# Shaping a nanobody to a Kp4 domain surface

A site that mixes hydrophobic side chains with amides, exposed backbone and an acidic group sets a binder two tasks. It must cover the nonpolar surface while finding partners for the polar groups it strips of water. Here the site belongs to a killer toxin Kp4 domain-containing protein from Trichoderma, and the binder is a 124-residue nanobody. Every structure and effect described is a prediction, and none rests on measured binding.

Target sequence: MRPSTLLALASAVGYAAAGVNCNGSSNCAGLSFSLSNFVQLSQQLDENRIYRPGEHIICAEGAFGNGACAFLQGNSAENGHFVKILLQDLLNYGCKKCGSIPVDATQGGNDDGNGILTVNAVGSTGGCNGIC

Starting nanobody: QVQLVESGGGLVQAGGSLRLSCAASGRTFSSYNMGWFRQAPGKEREFVAAIVYNGDITYYADSVKGRFTISRDNAKNTVYLQMNSLKPEDTAVYYCAAETVRTLNSPSRPTTYWGQGTQVTVSS

This is the structural model for those sequences.
Amino acid sequence: MRPSTLLALASAVGYAAAGVNCNGSSNCAGLSFSLSNFVQLSQQLDENRIYRPGEHIICAEGAFGNGACAFLQGNSAENGHFVKILLQDLLNYGCKKCGSIPVDATQGGNDDGNGILTVNAVGSTGGCNGIC
Amino acid sequence: QVQLVESGGGLVQAGGSLRLSCAASGRTFSSYNMGWFRQAPGKEREFVAAIVYNGDITYYADSVKGRFTISRDNAKNTVYLQMNSLKPEDTAVYYCAAETVRTLNSPSRPTTYWGQGTQVTVSS
């Protein structure tokens, strides 16, 4: 299991490991999507829809249900407006495919104790290909 | 339509190796993602490995990662599964699968085509 639980509840991990990064699981570099494509799609998100942690927001299907998705981790739900901002901020940081950004970055923060937005490879997109 | 024929199954001792092949015919092989699934008696068919249409990306189930390698040869219309360090729990019928490629944001569901399967039995 990747450290989503590490980011959600462990107080020392949340603050010391926080920050924007372009890390991901074993082969994000080989996925056929780009973060800029997710940013483009995010312009069509319902800005008022609330996304809960773990809920897939945008996915690119690779093969046989494997792919990559954007989703929140940790304790915070965010609406589509802030998801759009966070995705753009992740792209502006320099990530090309995968990465994560603390949700409080919309307020100038760098503390993932309130949650992160993650773009990462997933074993199942749940059938989502585009906006979920 | 694509037709898929698996070969290379058989009986092998634990710790041994086996290479499965899947020959594809019909429509252009290079326009399909290819995969291997397996089904043990009394269990549901489970994902083993996949390789995208152009060969750039592979996916593996956790239970086989590091032991199995999927590859494809688009010139020969063939996908392979190299299985090393085999365990009795790898015993199953192995199925080759071909899947139509989805572009991002496409509403179309992928269509999956299946082979007939080949038996792999790993003895302890």

Numbering is sequential along each chain, with no antibody scheme applied. Target residues are marked as such, and all others belong to the binder. Each design is made from, and compared with, the best so far, called the parent.

## CDR3 and the target's helix and strand

The first design carries p.Leu104Phe in CDR3, where leucine lies against target Asn37, Leu41 and Ala60. With this mutation, engagement of the target will likely be greatly enhanced, and the design becomes the parent. Phenylalanine keeps those neighbours and also reaches target Phe38 and Ile58, although Ile57 slips off target Leu31. The larger ring probably fills a hydrophobic recess between helix and strand more completely.

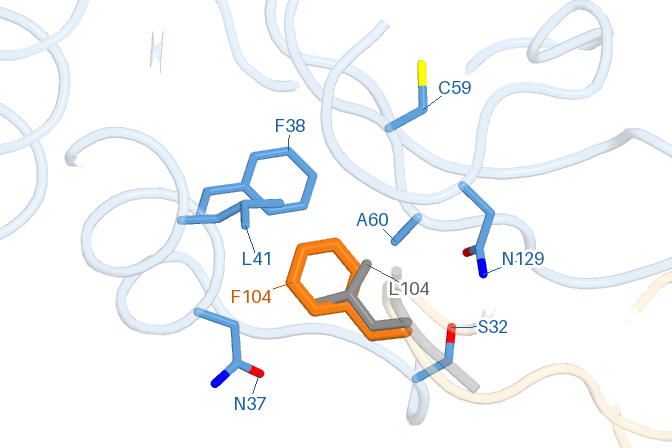
The p.Leu104Phe site with target Asn37, Phe38, Leu41 and Ala60, the old side chain in gray, the new in orange and the target in blue. Here and below, any dashes link polar atoms that lie close in one sampled model; the text goes by what most predictions agree on, which may be fewer bonds.

Next come p.Arg102Leu, p.Phe104Asn and p.Asn105His. Arg102 forms a salt bridge with target Glu61, hydrogen-bonds to the target Gly127 backbone and touches target Asn129. Phe104 occupies the recess, and Asn105 rests on target Leu41 and Gly130. This sequence is predicted to bind far more loosely, and no reliable complex emerges. Losing both the charge pair and the ring is a plausible cause, but the effects cannot be separated.

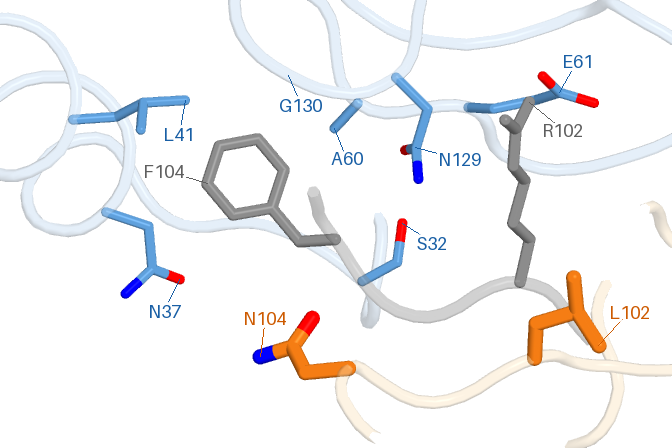
The p.Phe104Asn and p.Arg102Leu mutations laid onto the parent's pose, near target Leu41, Ala60 and Glu61.

Another design combines p.Val52Leu, where valine grazes target Ala63, with p.Arg102His and p.Phe104Tyr at the salt bridge and the recess. Its predicted interaction loses much of the parent's strength, and its placement is uncertain. Histidine is shorter than arginine and mostly uncharged, while tyrosine may push a hydroxyl into nonpolar surroundings.

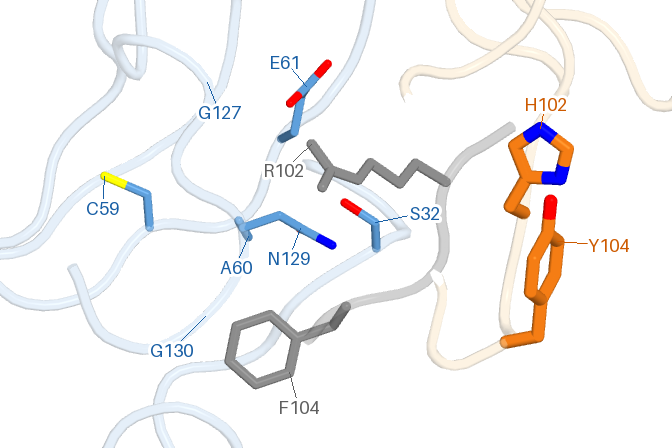
The p.Phe104Tyr and p.Arg102His mutations on the parent's pose, beside target Ala60, Glu61 and Gly127.

The mutations p.Asn54Ile and p.Thr112Ile replace residues that only brush target Leu31 and Phe64, respectively, and p.Phe104Leu restores leucine at the recess. With these, predicted binding weakens sharply. Ile54 finds no steady partner, Ile112 meets target Phe64, and Leu104 leaves the recess for target Asn129. Asn33 loses its hydrogen bond to the target Gly62 backbone, and Lys65 gains one to target Ser25. The binder seems to have shifted, perhaps partly for want of the ring.

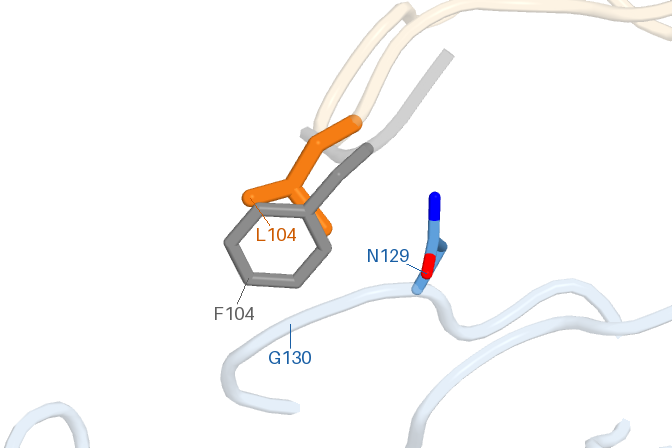
The p.Phe104Leu site near target Asn129 and Gly130, with the old binder laid onto the new pose.

## CDR2 and the neighbouring loops

In CDR2, p.Ile57Leu alters a residue touching target Asn27 and Gly30, and p.Tyr59Phe one touching target Asn27, Ala63 and Asn66. In the modelled complex, this variant binds about as favorably as the parent, which is retained. Both new side chains keep the old contacts and add target Leu31, evidently to little effect.

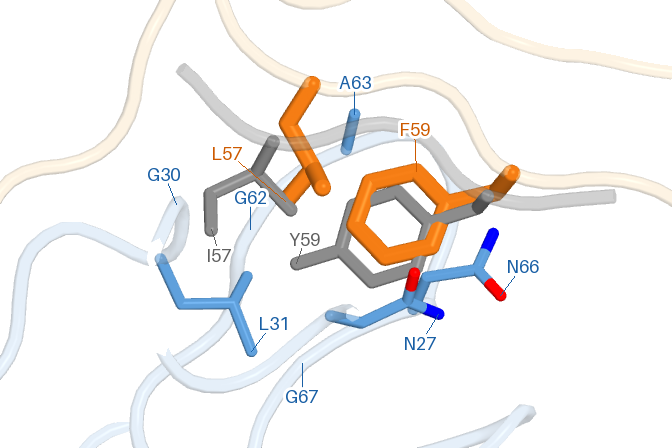
The p.Tyr59Phe and p.Ile57Leu mutations among target Asn27, Gly30, Leu31, Ala63 and Asn66.

The pair p.Val52Ala and p.Tyr59Leu shrinks two residues that meet target Ala63, the valine only faintly. In the prediction, the binder appears to hold the target about as tightly, and the parent stays. Both positions lose target Ala63, although Leu59 keeps target Asn27 and Asn66. The Asn33 hydrogen bond also disappears, so neither it nor a ring at 59 seems essential.

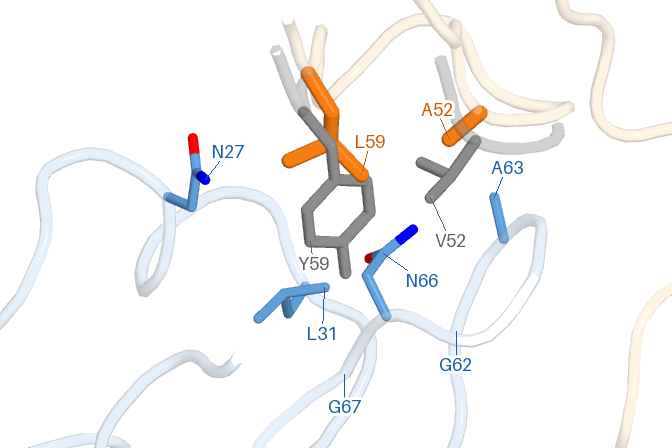
The p.Tyr59Leu and p.Val52Ala mutations near target Asn27, Ala63 and Asn66.

A further design joins p.Asn33Gln, p.Asn54Ile and p.Arg102Ser. Asn33 in CDR1 bonds to target Gly62 and touches target Ala63, Asn54 skims target Leu31, and Arg102 pairs with target Glu61. If the binder takes these on, its engagement will likely be severely impaired. No dependable pose is found. Serine cannot make the salt bridge, though the other mutations may share the blame.

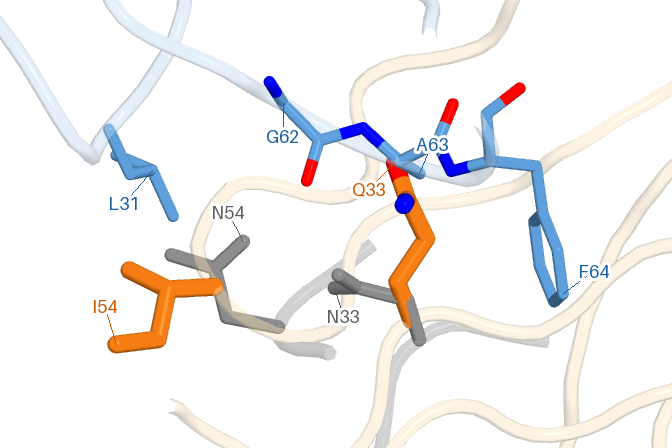
The p.Asn33Gln and p.Asn54Ile mutations on the parent's pose, near target Leu31, Gly62 and Ala63.

With p.Tyr59Arg and p.Pro110Val, the changes fall on the ring beside target Asn27, Ala63 and Asn66 and on a CDR3 proline that grazes target Glu61. The sequence is expected to bind much more loosely, with no settled placement. Arginine may suit this uncharged patch poorly, or removing proline may loosen the loop.

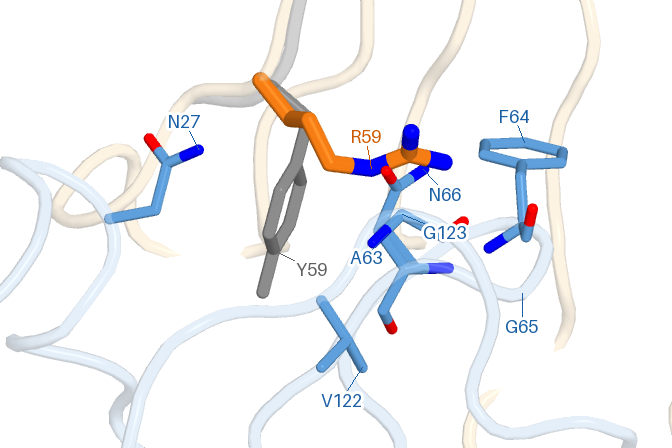
The p.Tyr59Arg mutation on the parent's pose, beside target Asn27, Ala63 and Asn66.

The next design pairs p.Gly35Phe, at a glycine just within reach of target Phe64, with p.Phe104His in the recess. The computed interaction falls far below the parent's, and the complex is poorly defined. A ring at 35 could crowd target Phe64, while histidine brings polar nitrogens to a hydrophobic surface.

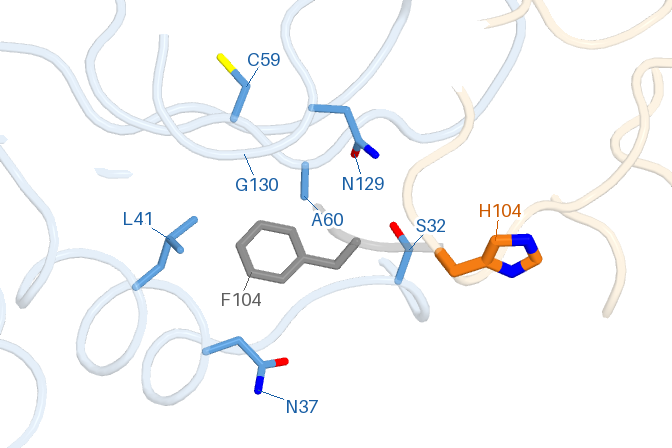
The p.Phe104His mutation on the parent's pose, near target Asn37, Leu41 and Ala60.

On its own, p.Tyr59Phe removes the hydroxyl from the ring contacting target Asn27, Ala63 and Asn66. Predicted binding holds about steady, and the parent is kept. The ring trades target Asn27 for target Leu31, and the Asn33 hydrogen bond lapses. The hydroxyl appears dispensable.

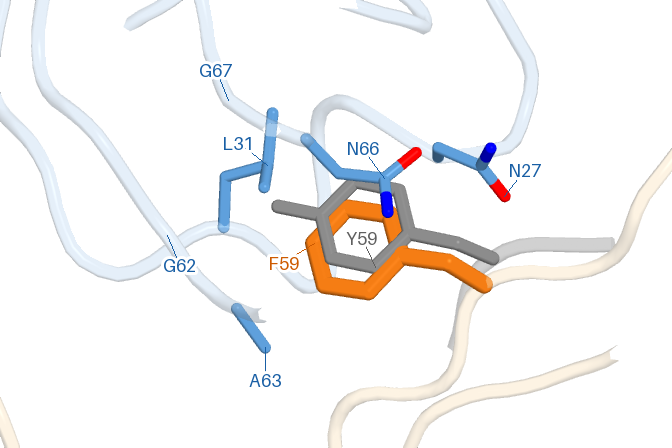
The p.Tyr59Phe mutation with target Asn27, Leu31, Ala63 and Asn66.

Also tried alone, p.Ile57Leu moves the branch of the side chain lying on target Asn27 and Gly30. The variant is modelled as binding about as favorably as the parent and is not adopted. Leucine adds target Leu31, but this edge seems to accept either isomer.

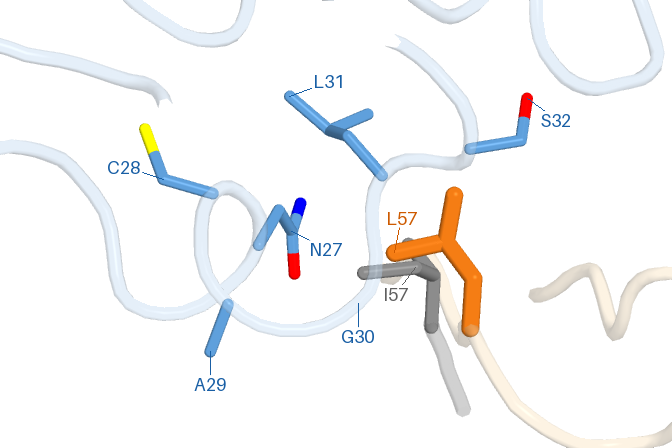
The p.Ile57Leu mutation beside target Asn27, Gly30 and Leu31.

## Around target Glu61 and Phe64 and the recess

One design brings together p.Asp56Ala, p.Tyr59Phe and p.Glu99Gln. Asp56 touches target Leu31, and Tyr59 lies on target Asn27, Ala63 and Asn66. Glu99 rests on target Phe64 and hydrogen-bonds to its backbone, close to the like charge of target Glu61. The binder is predicted to hold the target more tightly, and this design becomes the parent.

Gln99 keeps both interactions with target Phe64 without the charge. Ala56 makes no steady contact, Phe59 retains only target Asn66, and Phe104 adds target Cys59, while the hydrogen bonds to target Gly62 and Gly127 are lost. Since p.Tyr59Phe alone changed little, relief of repulsion at 99 or removal of an acid beside target Leu31 is the likelier explanation, though neither is isolated.

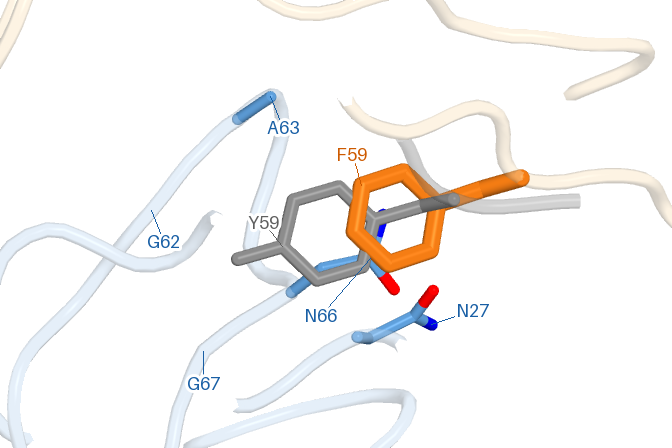
The p.Tyr59Phe site with target Asn27, Ala63 and Asn66.

The single mutation p.Phe104His replaces the ring that now touches target Asn37, Phe38, Leu41, Ile58, Cys59 and Ala60. Engagement will likely be greatly impaired, and no trustworthy pose remains. The loss belongs to this position alone and suggests that the recess needs hydrophobic bulk, which a smaller, polar ring cannot supply.

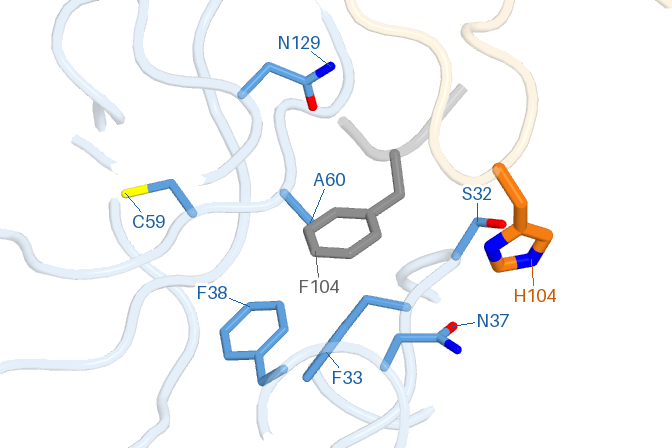
The p.Phe104His mutation on the parent's pose, near target Asn37, Phe38, Cys59 and Ala60.

The mutations p.Ala50Arg and p.Ser106Phe enlarge an alanine against target Phe64 and a serine whose backbone hydrogen-bonds to target Asn129. This sequence is predicted to bind far more loosely, without a convincing placement. Arginine may obstruct the space for target Phe64, and the new ring may disturb CDR3.

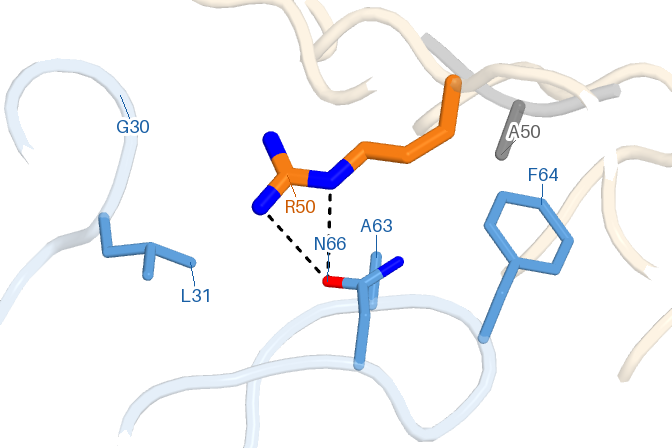
The p.Ala50Arg mutation near target Ala63, Phe64 and Asn66.

In the next design, p.Met34Phe and p.Gly35Phe alter residues in faint contact with target Phe64, and p.Phe104Leu shrinks the side chain in the recess. The modelled interaction loses a great deal of strength, and the pose is unresolved. Crowding within the nanobody or around target Phe64 may compound the loss of the ring at 104.

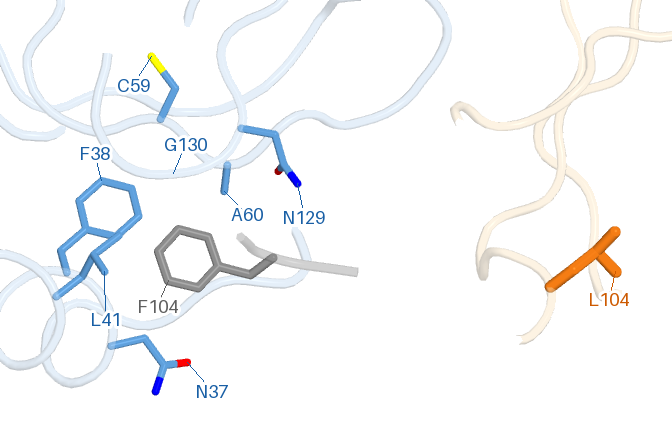
The p.Phe104Leu mutation on the parent's pose, beside target Phe38, Leu41 and Ala60.

## CDR2 and the flank of CDR3

The mutation p.Phe59Tyr restores the hydroxyl near target Asn66, while p.Asn105Gly removes the side chain resting on target Leu41 and Gly130. With both, predicted binding weakens greatly. Tyr59 regains target Ala63 and Arg102 its bond to target Gly127, but Gly105 only skims target Asn129 and Gly130. Tyrosine and phenylalanine were interchangeable in an earlier parent, so suspicion falls on glycine, through lost packing or a more flexible loop.

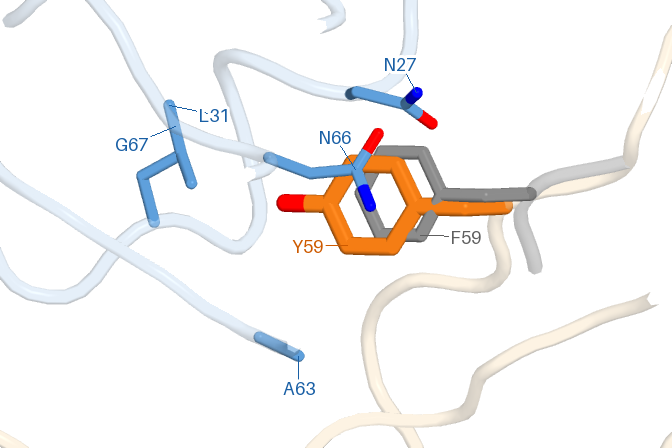
The p.Phe59Tyr mutation with target Asn27, Ala63 and Asn66.

Within CDR2, p.Tyr53Pro changes a residue with no steady target contact, and p.Ile57Leu one now touching target Asn27, Gly30 and Leu31. In the modelled complex, the variant binds more favorably than the parent and replaces it. Pro53 makes no steady contact either, and Leu57 keeps the same neighbours, so contacts do not explain the gain. Proline may stiffen the loop usefully, but it is never tested alone.

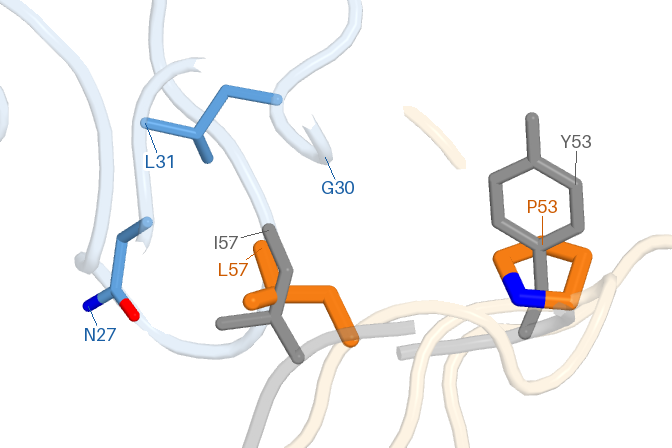
The p.Ile57Leu and p.Tyr53Pro mutations, with target Asn27, Gly30 and Leu31.

The pair p.Asn105Ser and p.Pro110Arg alters the asparagine on target Leu41 and Gly130 and the proline that brushes target Glu61. The binder is predicted to hold the target far less tightly, and no credible complex forms. Although arginine could in principle pair with the glutamate, the loop may depend on proline's rigidity or on asparagine's packing.

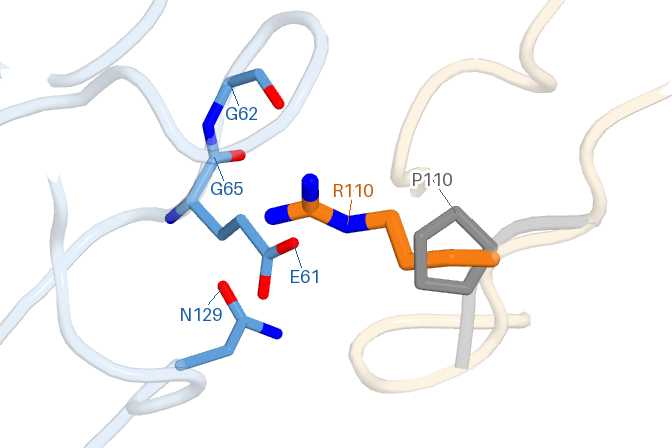
The p.Pro110Arg mutation on the parent's pose, near target Glu61 and Asn129.

## The assembled interface

The best design carries p.Tyr53Pro, p.Asp56Ala, p.Ile57Leu, p.Tyr59Phe, p.Glu99Gln and p.Leu104Phe. It is predicted to bind far better than the starting nanobody, with a confidently modelled interface.

Final nanobody: QVQLVESGGGLVQAGGSLRLSCAASGRTFSSYNMGWFRQAPGKEREFVAAIVPNGALTFYADSVKGRFTISRDNAKNTVYLQMNSLKPEDTAVYYCAAQTVRTFNSPSRPTTYWGQGTQVTVSS

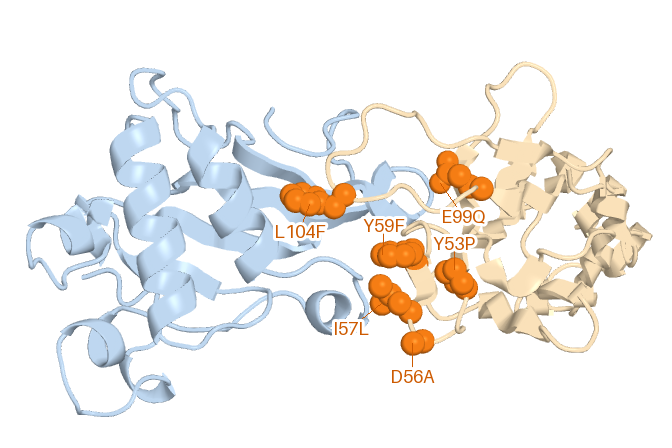
The whole final complex, with the target in pale blue, the binder in pale orange and side chains that differ from the start as orange spheres.

The predictions most clearly favor phenylalanine at 104, in the recess lined by target Phe38, Leu41 and Ile58. Leucine and histidine each do much worse there. Around it, they favor keeping Arg102 paired with target Glu61, Asn105 against target Leu41, and the backbones of Thr103 and Ser106 bonded to target Asn129. Target Phe64 is held by Asn33, Phe37, Ala50, Ala97 and Gln99, whose neutral amide bonds to its backbone without repelling target Glu61. The CDR2 edge is more permissive, accepting leucine or isoleucine at 57 and tyrosine, phenylalanine or leucine at 59. Pro53 and Ala56 accompany gains whose causes remain uncertain.

The predictions argue against polar side chains at 104. Less firmly, because these changes come only in combinations, they also disfavor bulk at 34, 35 or 50 and the replacement of Arg102, Asn105 or Pro110.